Target, a bacterial transcription activator effector binding domain-containing protein from Pseudomonadota: MTKNIVGSSTELQVTTEHMNVSDSSNNRKIFNLWRHFMMNNYRKLLPYCVDENIIALEEPITRNHIRKWAAIEIASNAEYSTQTDCLEKLTINGEYFGFIHTGTALQFNQVYQQAIDYLRNNNIKIDENRPRLEIMHRDYLPDNPLSKEEFWIPIIM
Starting binder, a nanobody: QVQLQESGGGLVQPGGSLRLSCAASGRLVNVLSASWFRQAPGKEREFVATAFWSFGMTFYADSVQGRFTVSRDNAKNTVYLQMNSLKPEDTAVYYCAIDLGRRDDEPYDYWGQGTQVTVSS

Co-folded model of the target and the binder:
Amino acid sequence: MTKNIVGSSTELQVTTEHMNVSDSSNNRKIFNLWRHFMMNNYRKLLPYCVDENIIALEEPITRNHIRKWAAIEIASNAEYSTQTDCLEKLTINGEYFGFIHTGTALQFNQVYQQAIDYLRNNNIKIDENRPRLEIMHRDYLPDNPLSKEEFWIPIIM
Amino acid sequence: QVQLQESGGGLVQPGGSLRLSCAASGRLVNVLSASWFRQAPGKEREFVATAFWSFGMTFYADSVQGRFTVSRDNAKNTVYLQMNSLKPEDTAVYYCAIDLGRRDDEPYDYWGQGTQVTVSS
Repeated sequence: MTKNIVGSSTELQVTTEHMNVSDSSNNRKIFNLWRHFMMNNYRKLLPYCVDENIIALEEPITRNHIRKWAAIEIASNAEYSTQTDCLEKLTINGEYFGFIHTGTALQFNQVYQQAIDYLRNNNIKIDENRPRLEIMHRDYLPDNPLSKEEFWIPIIM
Repeated sequence: QVQLQESGGGLVQPGGSLRLSCAASGRLVNVLSASWFRQAPGKEREFVATAFWSFGMTFYADSVQGRFTVSRDNAKNTVYLQMNSLKPEDTAVYYCAIDLGRRDDEPYDYWGQGTQVTVSS
């Protein structure tokens, strides 16, 4: 997989001892990330994007820190970077295993765990050092049981 | 040309509720988002809420979060603003606006004429 993405990001601290407080603070950071991206950046990026899909990334930083992204995929020949103040680029490279979730967002955690179990049962090693991706298509609706999203898990060949 | 018409405004007591509607008189295609704005006398127009046509994303101004809900009826090409727990500071003319995603410098292609909401004892 090779994807050139443009988006904004925020860092989250994740530990089991911070679940109640960290969850509330982390949820506010994620909400503000998407609010700013969708309200201020998404429409400006549409002329440069590969498609109209939005991409959520989870980038590992340390054992206790991750970086969440709100992003889109841009064309490799797009000349966007000269016009952005608060956006960052990231290139996604390497081997990924792709999955499709059909259902509501409430069901996603269970489906995600099933995908992890599938990889383990087939001796496919997850790369804990590369970003995980969720790709939401234009017709995605989180409360629609017929809605589809892709999720991609980096693997070590 | 598309025209937007708001309705559902009126006089209500504090703590009351109103539901605003924004109906398009023509065909809307490739809509990116619909938004509600409000303007009180002597003040600048301010953002209230936005619904994106895709992704199921809605966003609210901090002053209305938890009290207002934006929604749409796909069959009727109509956007709604449910306003609960109304306060005197919510008194304003409320406008709906449609963004087709065609222009960087002018994000709203169509505007309604506004509907008055008055919250008073």

Both chains are numbered sequentially from the first residue shown, so the nanobody numbers won't match the usual antibody schemes.

The site on the target is mostly one helical face plus a nearby loop. The helical part offers Phe31, Trp34, Arg35, Met38, Met39, Tyr42 and Arg43, so it is greasy and aromatic with two positive charges set into it. Ile54 and Met136 add more hydrophobic surface from strands, and the loop from His137 to Pro142 brings another positive charge, Arg138.

The starting nanobody covers this with CDR2 in the middle. Its Phe52, Phe55, Met57 and Phe59 all lie against the target's methionines, with Phe55 reaching furthest, to Tyr42, Ile54, Met136, His137 and Arg138. CDR3 deals with the target's Arg43: the binder's Asp99 and Asp104 each form a salt bridge with it. In CDR1, Leu32 rests on the target's Tyr42 and Arg43. Keep in mind that everything here, structures and binding changes alike, comes out of computation; nobody has measured any of it.

The first mutant carries Asp99Trp in CDR3. Asp99 starts out in a salt bridge with the target's Arg43. The likely effect of Asp99Trp is that predicted binding gets weaker, so the starting design remains the working design. Trp99 still lies against Arg43, but the salt bridge is gone. The probable reason is charge: a neutral indole can cover an arginine, but it can't neutralize it as a carboxylate does.

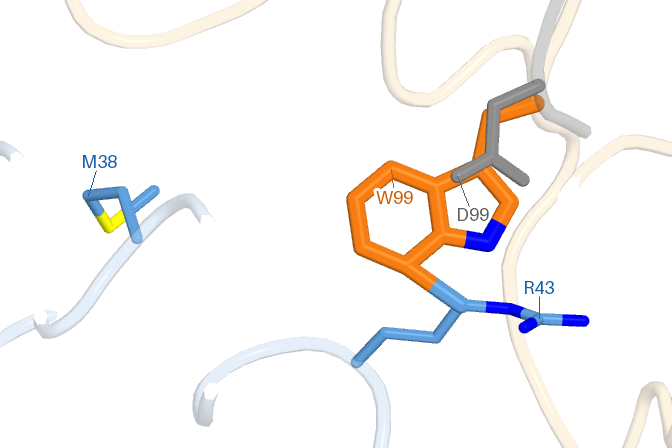
Close-up of Asp99Trp with the target's Met38 and Arg43; the old side chain is gray, the new one orange and the target's residues blue. These views use one predicted model apiece and draw its polar contacts as dashes; the discussion ignores those that don't recur across predictions.

Next comes Asn30Ser in CDR1. Asn30 has no lasting contact with the target in the working design. Given Asn30Ser, the model would expect binding that is essentially unaltered, and the working design stays as it is. Ser30 doesn't touch the target either, though nearby Leu32 picks up a contact with the target's Leu46. Swapping one small polar residue for another where neither makes contact probably just doesn't matter much.

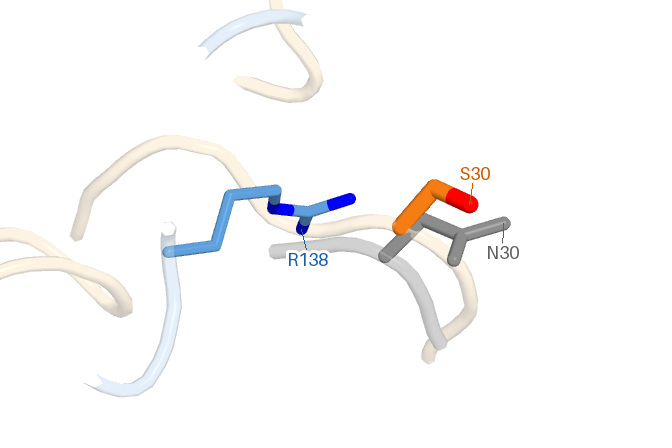
Close-up of Asn30Ser with the target's Arg138.

The next mutant has Phe52Pro in CDR2. Phe52 sits against the target's Met38 and Met39. Were the binder to take on Phe52Pro, the predicted result would be a loss of binding, and the working design is kept. Pro52 has no steady contact with the target, and the whole binder is modelled in a different pose. Proline is smaller and has no aromatic ring, so it likely can't replace the hydrophobic cover that Phe52 gives the two methionines.

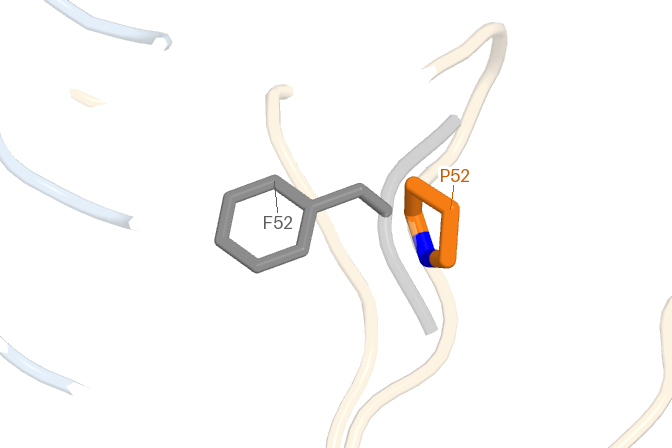
Close-up of Phe52Pro, with the old binder laid onto the new pose.

Now to the far end of CDR3, with Pro107Glu. Pro107 makes only marginal contact with the target's Arg43 at this stage. Pro107Glu within the binding region of the binder has a neutral influence on predicted binding to the target, so the working design doesn't change. Glu107 makes no steady contact, and the modelled pose is different. An acid near an arginine sounds attractive on paper, but no salt bridge shows up here, and the contacts don't say why the changed pose comes out even.

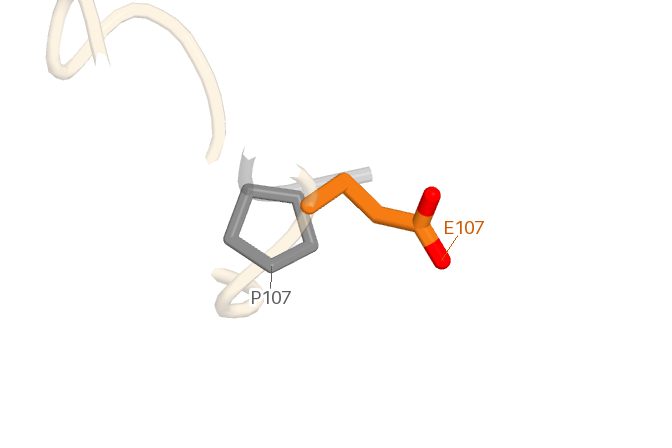
Close-up of Pro107Glu, with the old binder laid onto the new pose.

The same position also gets the shorter acid, Pro107Asp, again replacing a proline that only grazes Arg43. The predicted binding call for Pro107Asp against the target is a loss, and the working design is retained. Asp107 ends up just within reach of a different arginine, Arg35, and the pose shifts. Phe47 and Phe52 both lose Met39, and Leu32 loses Tyr42, while Thr50, Phe59 and Asp62 gain contacts elsewhere. The likely cost is that lost hydrophobic contact, though why Asp fares worse than Glu isn't clear from the contacts.

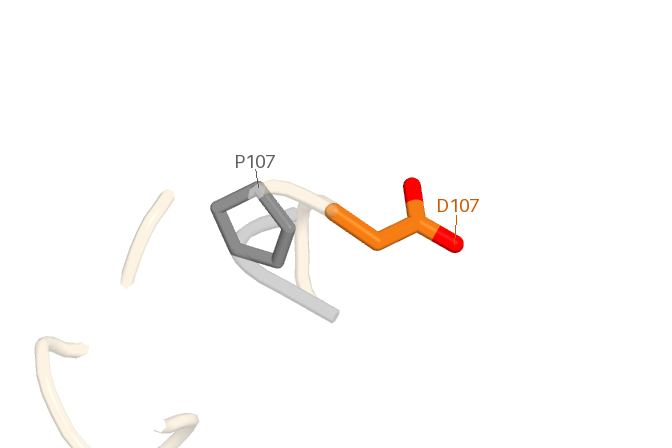
Close-up of Pro107Asp, with the old binder laid onto the new pose.

Back in CDR2, the next substitution is Phe59Tyr. Phe59 is well buried against the target, touching Phe31, Trp34, Arg35, Met38 and Met39. The likely effect of Phe59Tyr is that predicted binding gets stronger, and this mutant becomes the working design. Tyr59 keeps Phe31, Arg35, Met38 and Met39 but gives up Trp34. Contact counting alone doesn't explain the gain. Tyrosine keeps the aromatic ring and adds a polar hydroxyl, which may suit a patch that mixes greasy residues with an arginine.

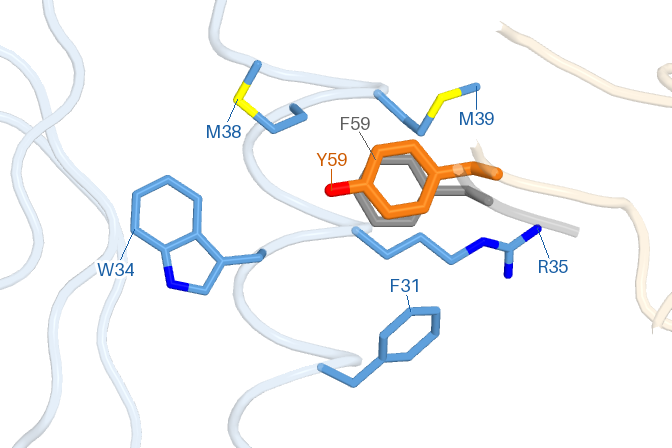
Close-up of Phe59Tyr with the target's Phe31, Trp34, Arg35, Met38 and Met39.

With Tyr59 in place, position 107 comes up again, this time as Pro107Ser. Pro107 now lies properly against the target's Arg43. Given Pro107Ser, the model would expect binding that is greatly diminished, so the Tyr59 design carries on. Ser107 has only a slight contact with Arg35, and the pose shifts. Leu32 loses Arg43, and both Phe47 and Thr50 lose Met39, while Leu32 and Phe52 find some new contacts. Serine is smaller and less hydrophobic than proline, which may be why it fails to hold the surface over Arg43.

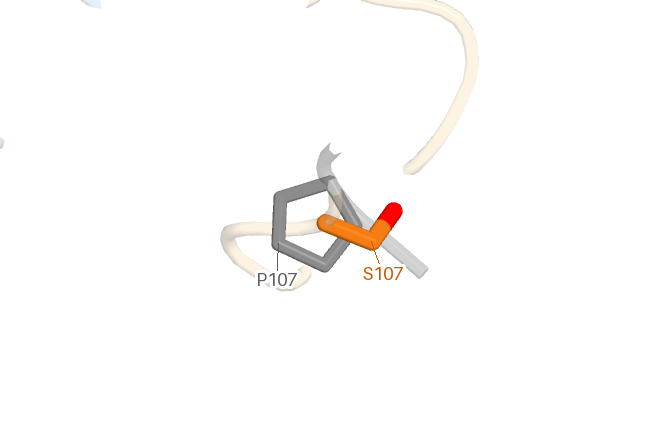
Close-up of Pro107Ser, with the old binder laid onto the new pose.

The next mutant has Phe52Trp. Phe52 is still resting on the target's Met38 and Met39. Were the binder to take on Phe52Trp, the predicted result would be a large loss of binding, and the working design is unchanged. Trp52 keeps Met38 and reaches Tyr42, but loses Met39. Ser54 and Gly56 gain hydrogen bonds to the target's loop, while the backbone hydrogen bonds from Tyr60 to Arg35 and from Asp104 to Arg43 disappear. Tryptophan is probably too big for this spot, just as proline seems to offer too little.

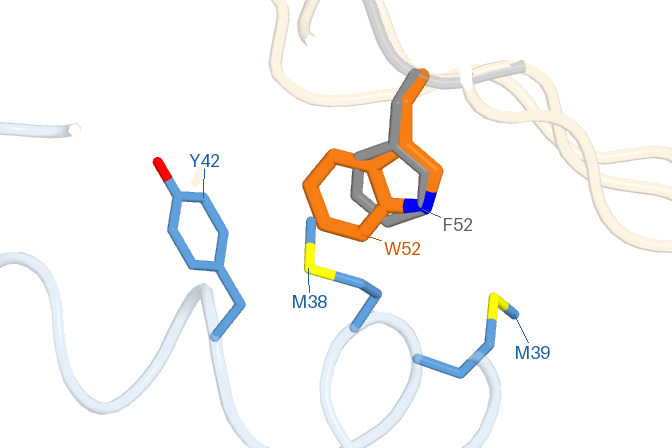
Close-up of Phe52Trp with the target's Met38, Met39 and Tyr42.

Phe55Ser goes for the middle of CDR2. Phe55 covers the target's Met38, Tyr42, Ile54, Met136, His137 and Arg138, and its backbone hydrogen-bonds with the backbone of Arg138 and Tyr140. Phe55Ser within the binding region of the binder strongly disfavors predicted binding to the target, and the working design stays put. Ser55 has little more than a glancing contact with Leu141, and the pose shifts. New backbone hydrogen bonds from Leu100 and Gly101 to Arg138 don't make up for it. A small polar side chain most likely can't fill the hydrophobic area that the phenyl ring occupies.

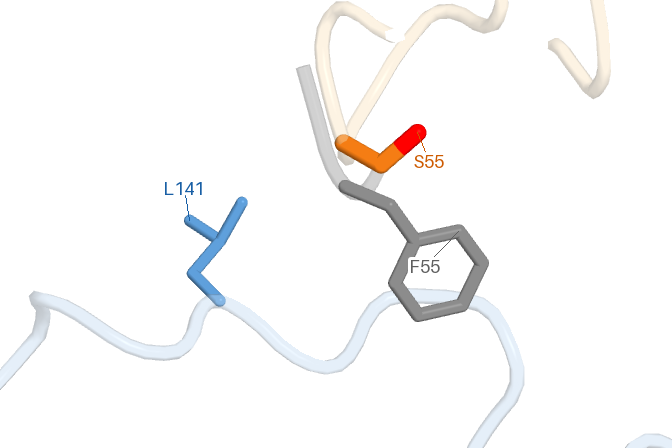
Close-up of Phe55Ser with the target's Leu141, and the old binder laid onto the new pose.

In CDR3, the next substitution is Asp105Ser. Asp105 has no steady contact with the target, even though acids elsewhere in this loop pair with Arg43. The predicted binding call for Asp105Ser against the target is a gain, so this mutant becomes the working design, now with Tyr59 and Ser105. Ser105 hydrogen-bonds to Arg43 through both its backbone and its side chain. Arg103 and Asp104 lose their backbone hydrogen bonds to Arg43, but Arg103 gains contact with Pro47, and Ser54 hydrogen-bonds to Arg138. The likely benefit is that a small polar residue makes direct contact where the aspartate made none.

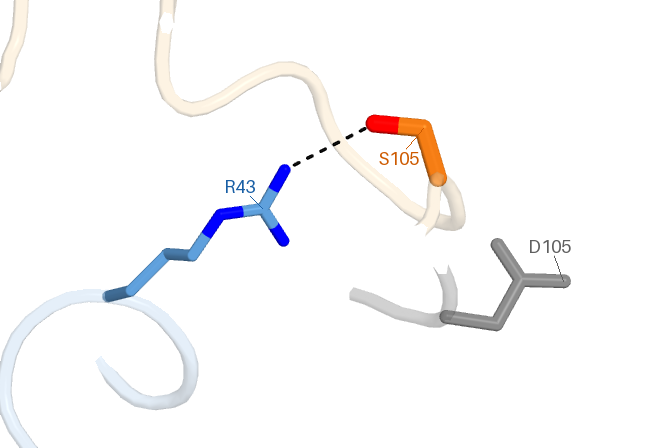
Close-up of Asp105Ser with the target's Arg43, and the old binder laid onto the new pose.

Asp99Ser returns to the salt-bridge position. In the working design, Asp99 both lies against the target's Arg43 and pairs with its charge. The likely effect of Asp99Ser is that predicted binding gets much weaker, and the working design is kept. Ser99 has only a faint contact with Met39, and Ser105 loses its backbone hydrogen bond to Arg43. As with tryptophan here, the missing negative charge is the natural suspect.

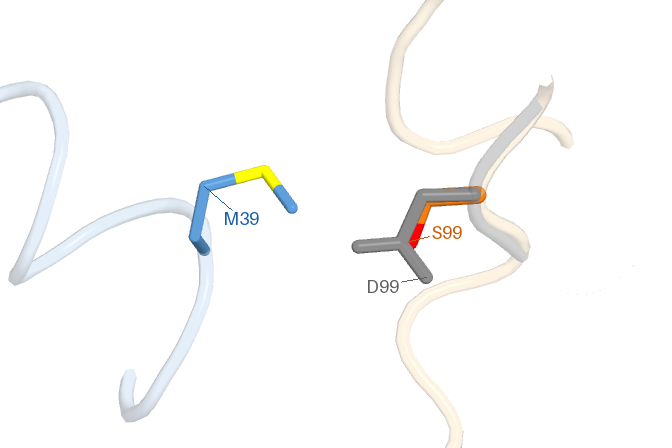
Close-up of Asp99Ser with the target's Met39, and the old binder laid onto the new pose.

Next is Tyr59Gly. Tyr59 touches the target's Phe31, Arg35, Met38 and Met39. Given Tyr59Gly, the model would expect binding that is severely diminished, so Tyr59 stays in the working design. Gly59 is left with a bare brush against Met39, the pose shifts, and Phe47 and Thr50 both lose Met39. Asn30 gains a backbone hydrogen bond to Arg138, but that evidently isn't enough. Glycine has no side chain to cover the methionines, which is reason enough.

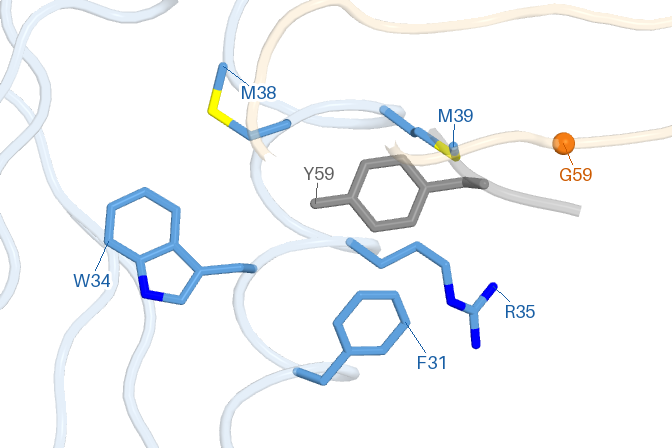
Close-up of Tyr59Gly with the target's Phe31, Trp34, Arg35, Met38 and Met39.

Ala34Ser is a CDR1 substitution at a residue that doesn't contact the target. Were the binder to take on Ala34Ser, the predicted result would be an improvement in binding, and the working design now carries Ser34, Tyr59 and Ser105. Ser34 doesn't touch the target either. The changes are around it: Asn30 and Leu100 gain backbone hydrogen bonds to Arg138, and Leu32 moves from Arg43 to Arg138. Phe55 loses one backbone hydrogen bond and Met57 loses Ile54. The effect looks indirect, perhaps through how the loops settle, but the contacts don't prove that.

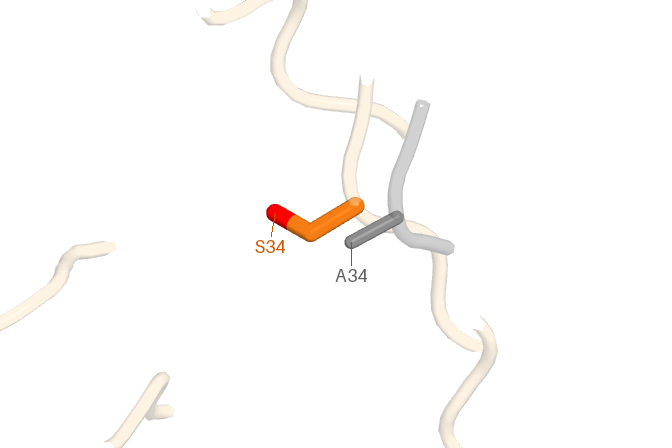
Close-up of Ala34Ser.

Asp99Tyr is one more swap at position 99, where the aspartate still holds the target's Arg43 by contact and charge. Asp99Tyr within the binding region of the binder strongly disfavors predicted binding to the target, and the working design is unchanged. Tyr99 lies against Arg43 and Leu46, but the salt bridge is gone, along with Phe52's contact with Met39 and Arg102's backbone hydrogen bond to Arg43. Here too, aromatic contact with the arginine doesn't seem to replace a charge.

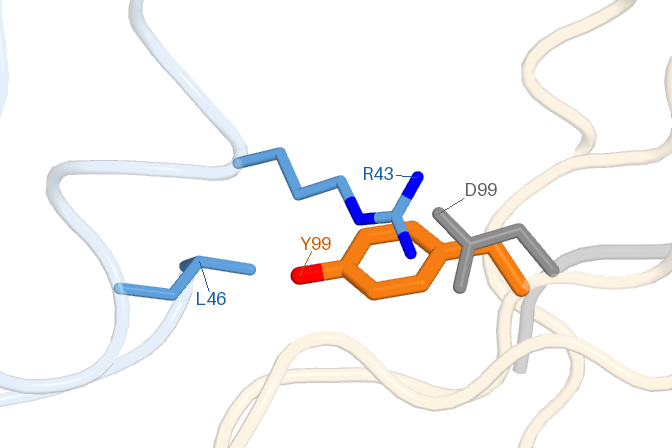
Close-up of Asp99Tyr with the target's Arg43 and Leu46.

Finally, Phe55Leu. Phe55 still spans Met38, Tyr42, Ile54, Met136, His137 and Arg138 on the target. The predicted binding call for Phe55Leu against the target is a heavy loss, and the working design stands. Leu55 keeps Met38 and Met136 and gains Trp34, but misses the rest. Ser54 also trades its Arg138 contacts for Tyr140. Leucine is hydrophobic but smaller and not aromatic, so greasiness alone is apparently not enough here.

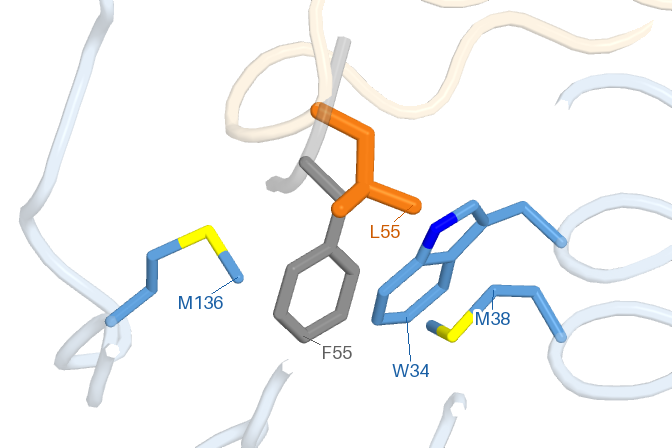
Close-up of Phe55Leu with the target's Trp34, Met38 and Met136, and the old binder laid onto the new pose.

That leaves the mutant with Ala34Ser, Phe59Tyr and Asp105Ser as the best overall. It is predicted to bind far better than the starting nanobody, and the model is confident about its interface.

Final binder: QVQLQESGGGLVQPGGSLRLSCAASGRLVNVLSSSWFRQAPGKEREFVATAFWSFGMTYYADSVQGRFTVSRDNAKNTVYLQMNSLKPEDTAVYYCAIDLGRRDSEPYDYWGQGTQVTVSS

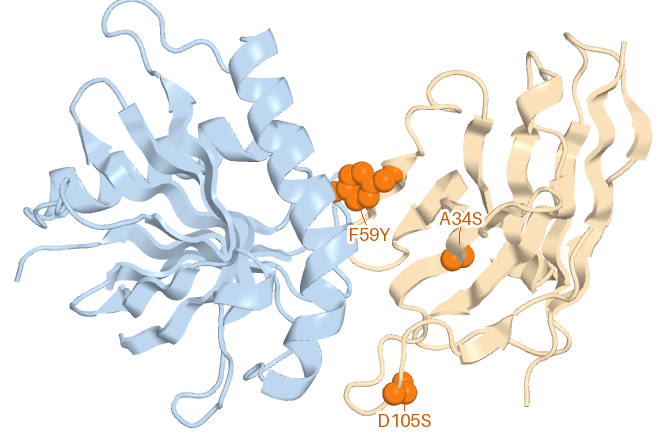
The whole final complex, with the target in pale blue, the binder in pale orange and the side chains that differ from the start as orange spheres.

So what does this target want from a binder? The predictions favor an aromatic CDR2 over the methionine patch. Position 55 wants phenylalanine: both serine and leucine cost a lot. Position 52 also wants phenylalanine, since proline and tryptophan both lose. Position 59 needs an aromatic ring, with tyrosine preferred over phenylalanine and glycine very poor.

Arg43 wants a negative charge from position 99, where Trp, Ser and Tyr all lose. That doesn't mean more acid is always better: at position 105 serine beats aspartate, and at 107 neither acid improves on proline. Proline is the safe choice at 107, although glutamate comes out about even and the reason for that spread is unclear.

Arg138 is met largely by hydrogen bonds in the final model, from the backbone of Asn30, Val31 and Leu100 and from the side chain of Ser54. Those backbone contacts depend on loop shape, so a residue that never touches the target, such as Ser34, may still matter. What the predictions advise against is trimming the CDR2 aromatics, oversizing position 52, or giving up the charge at 99.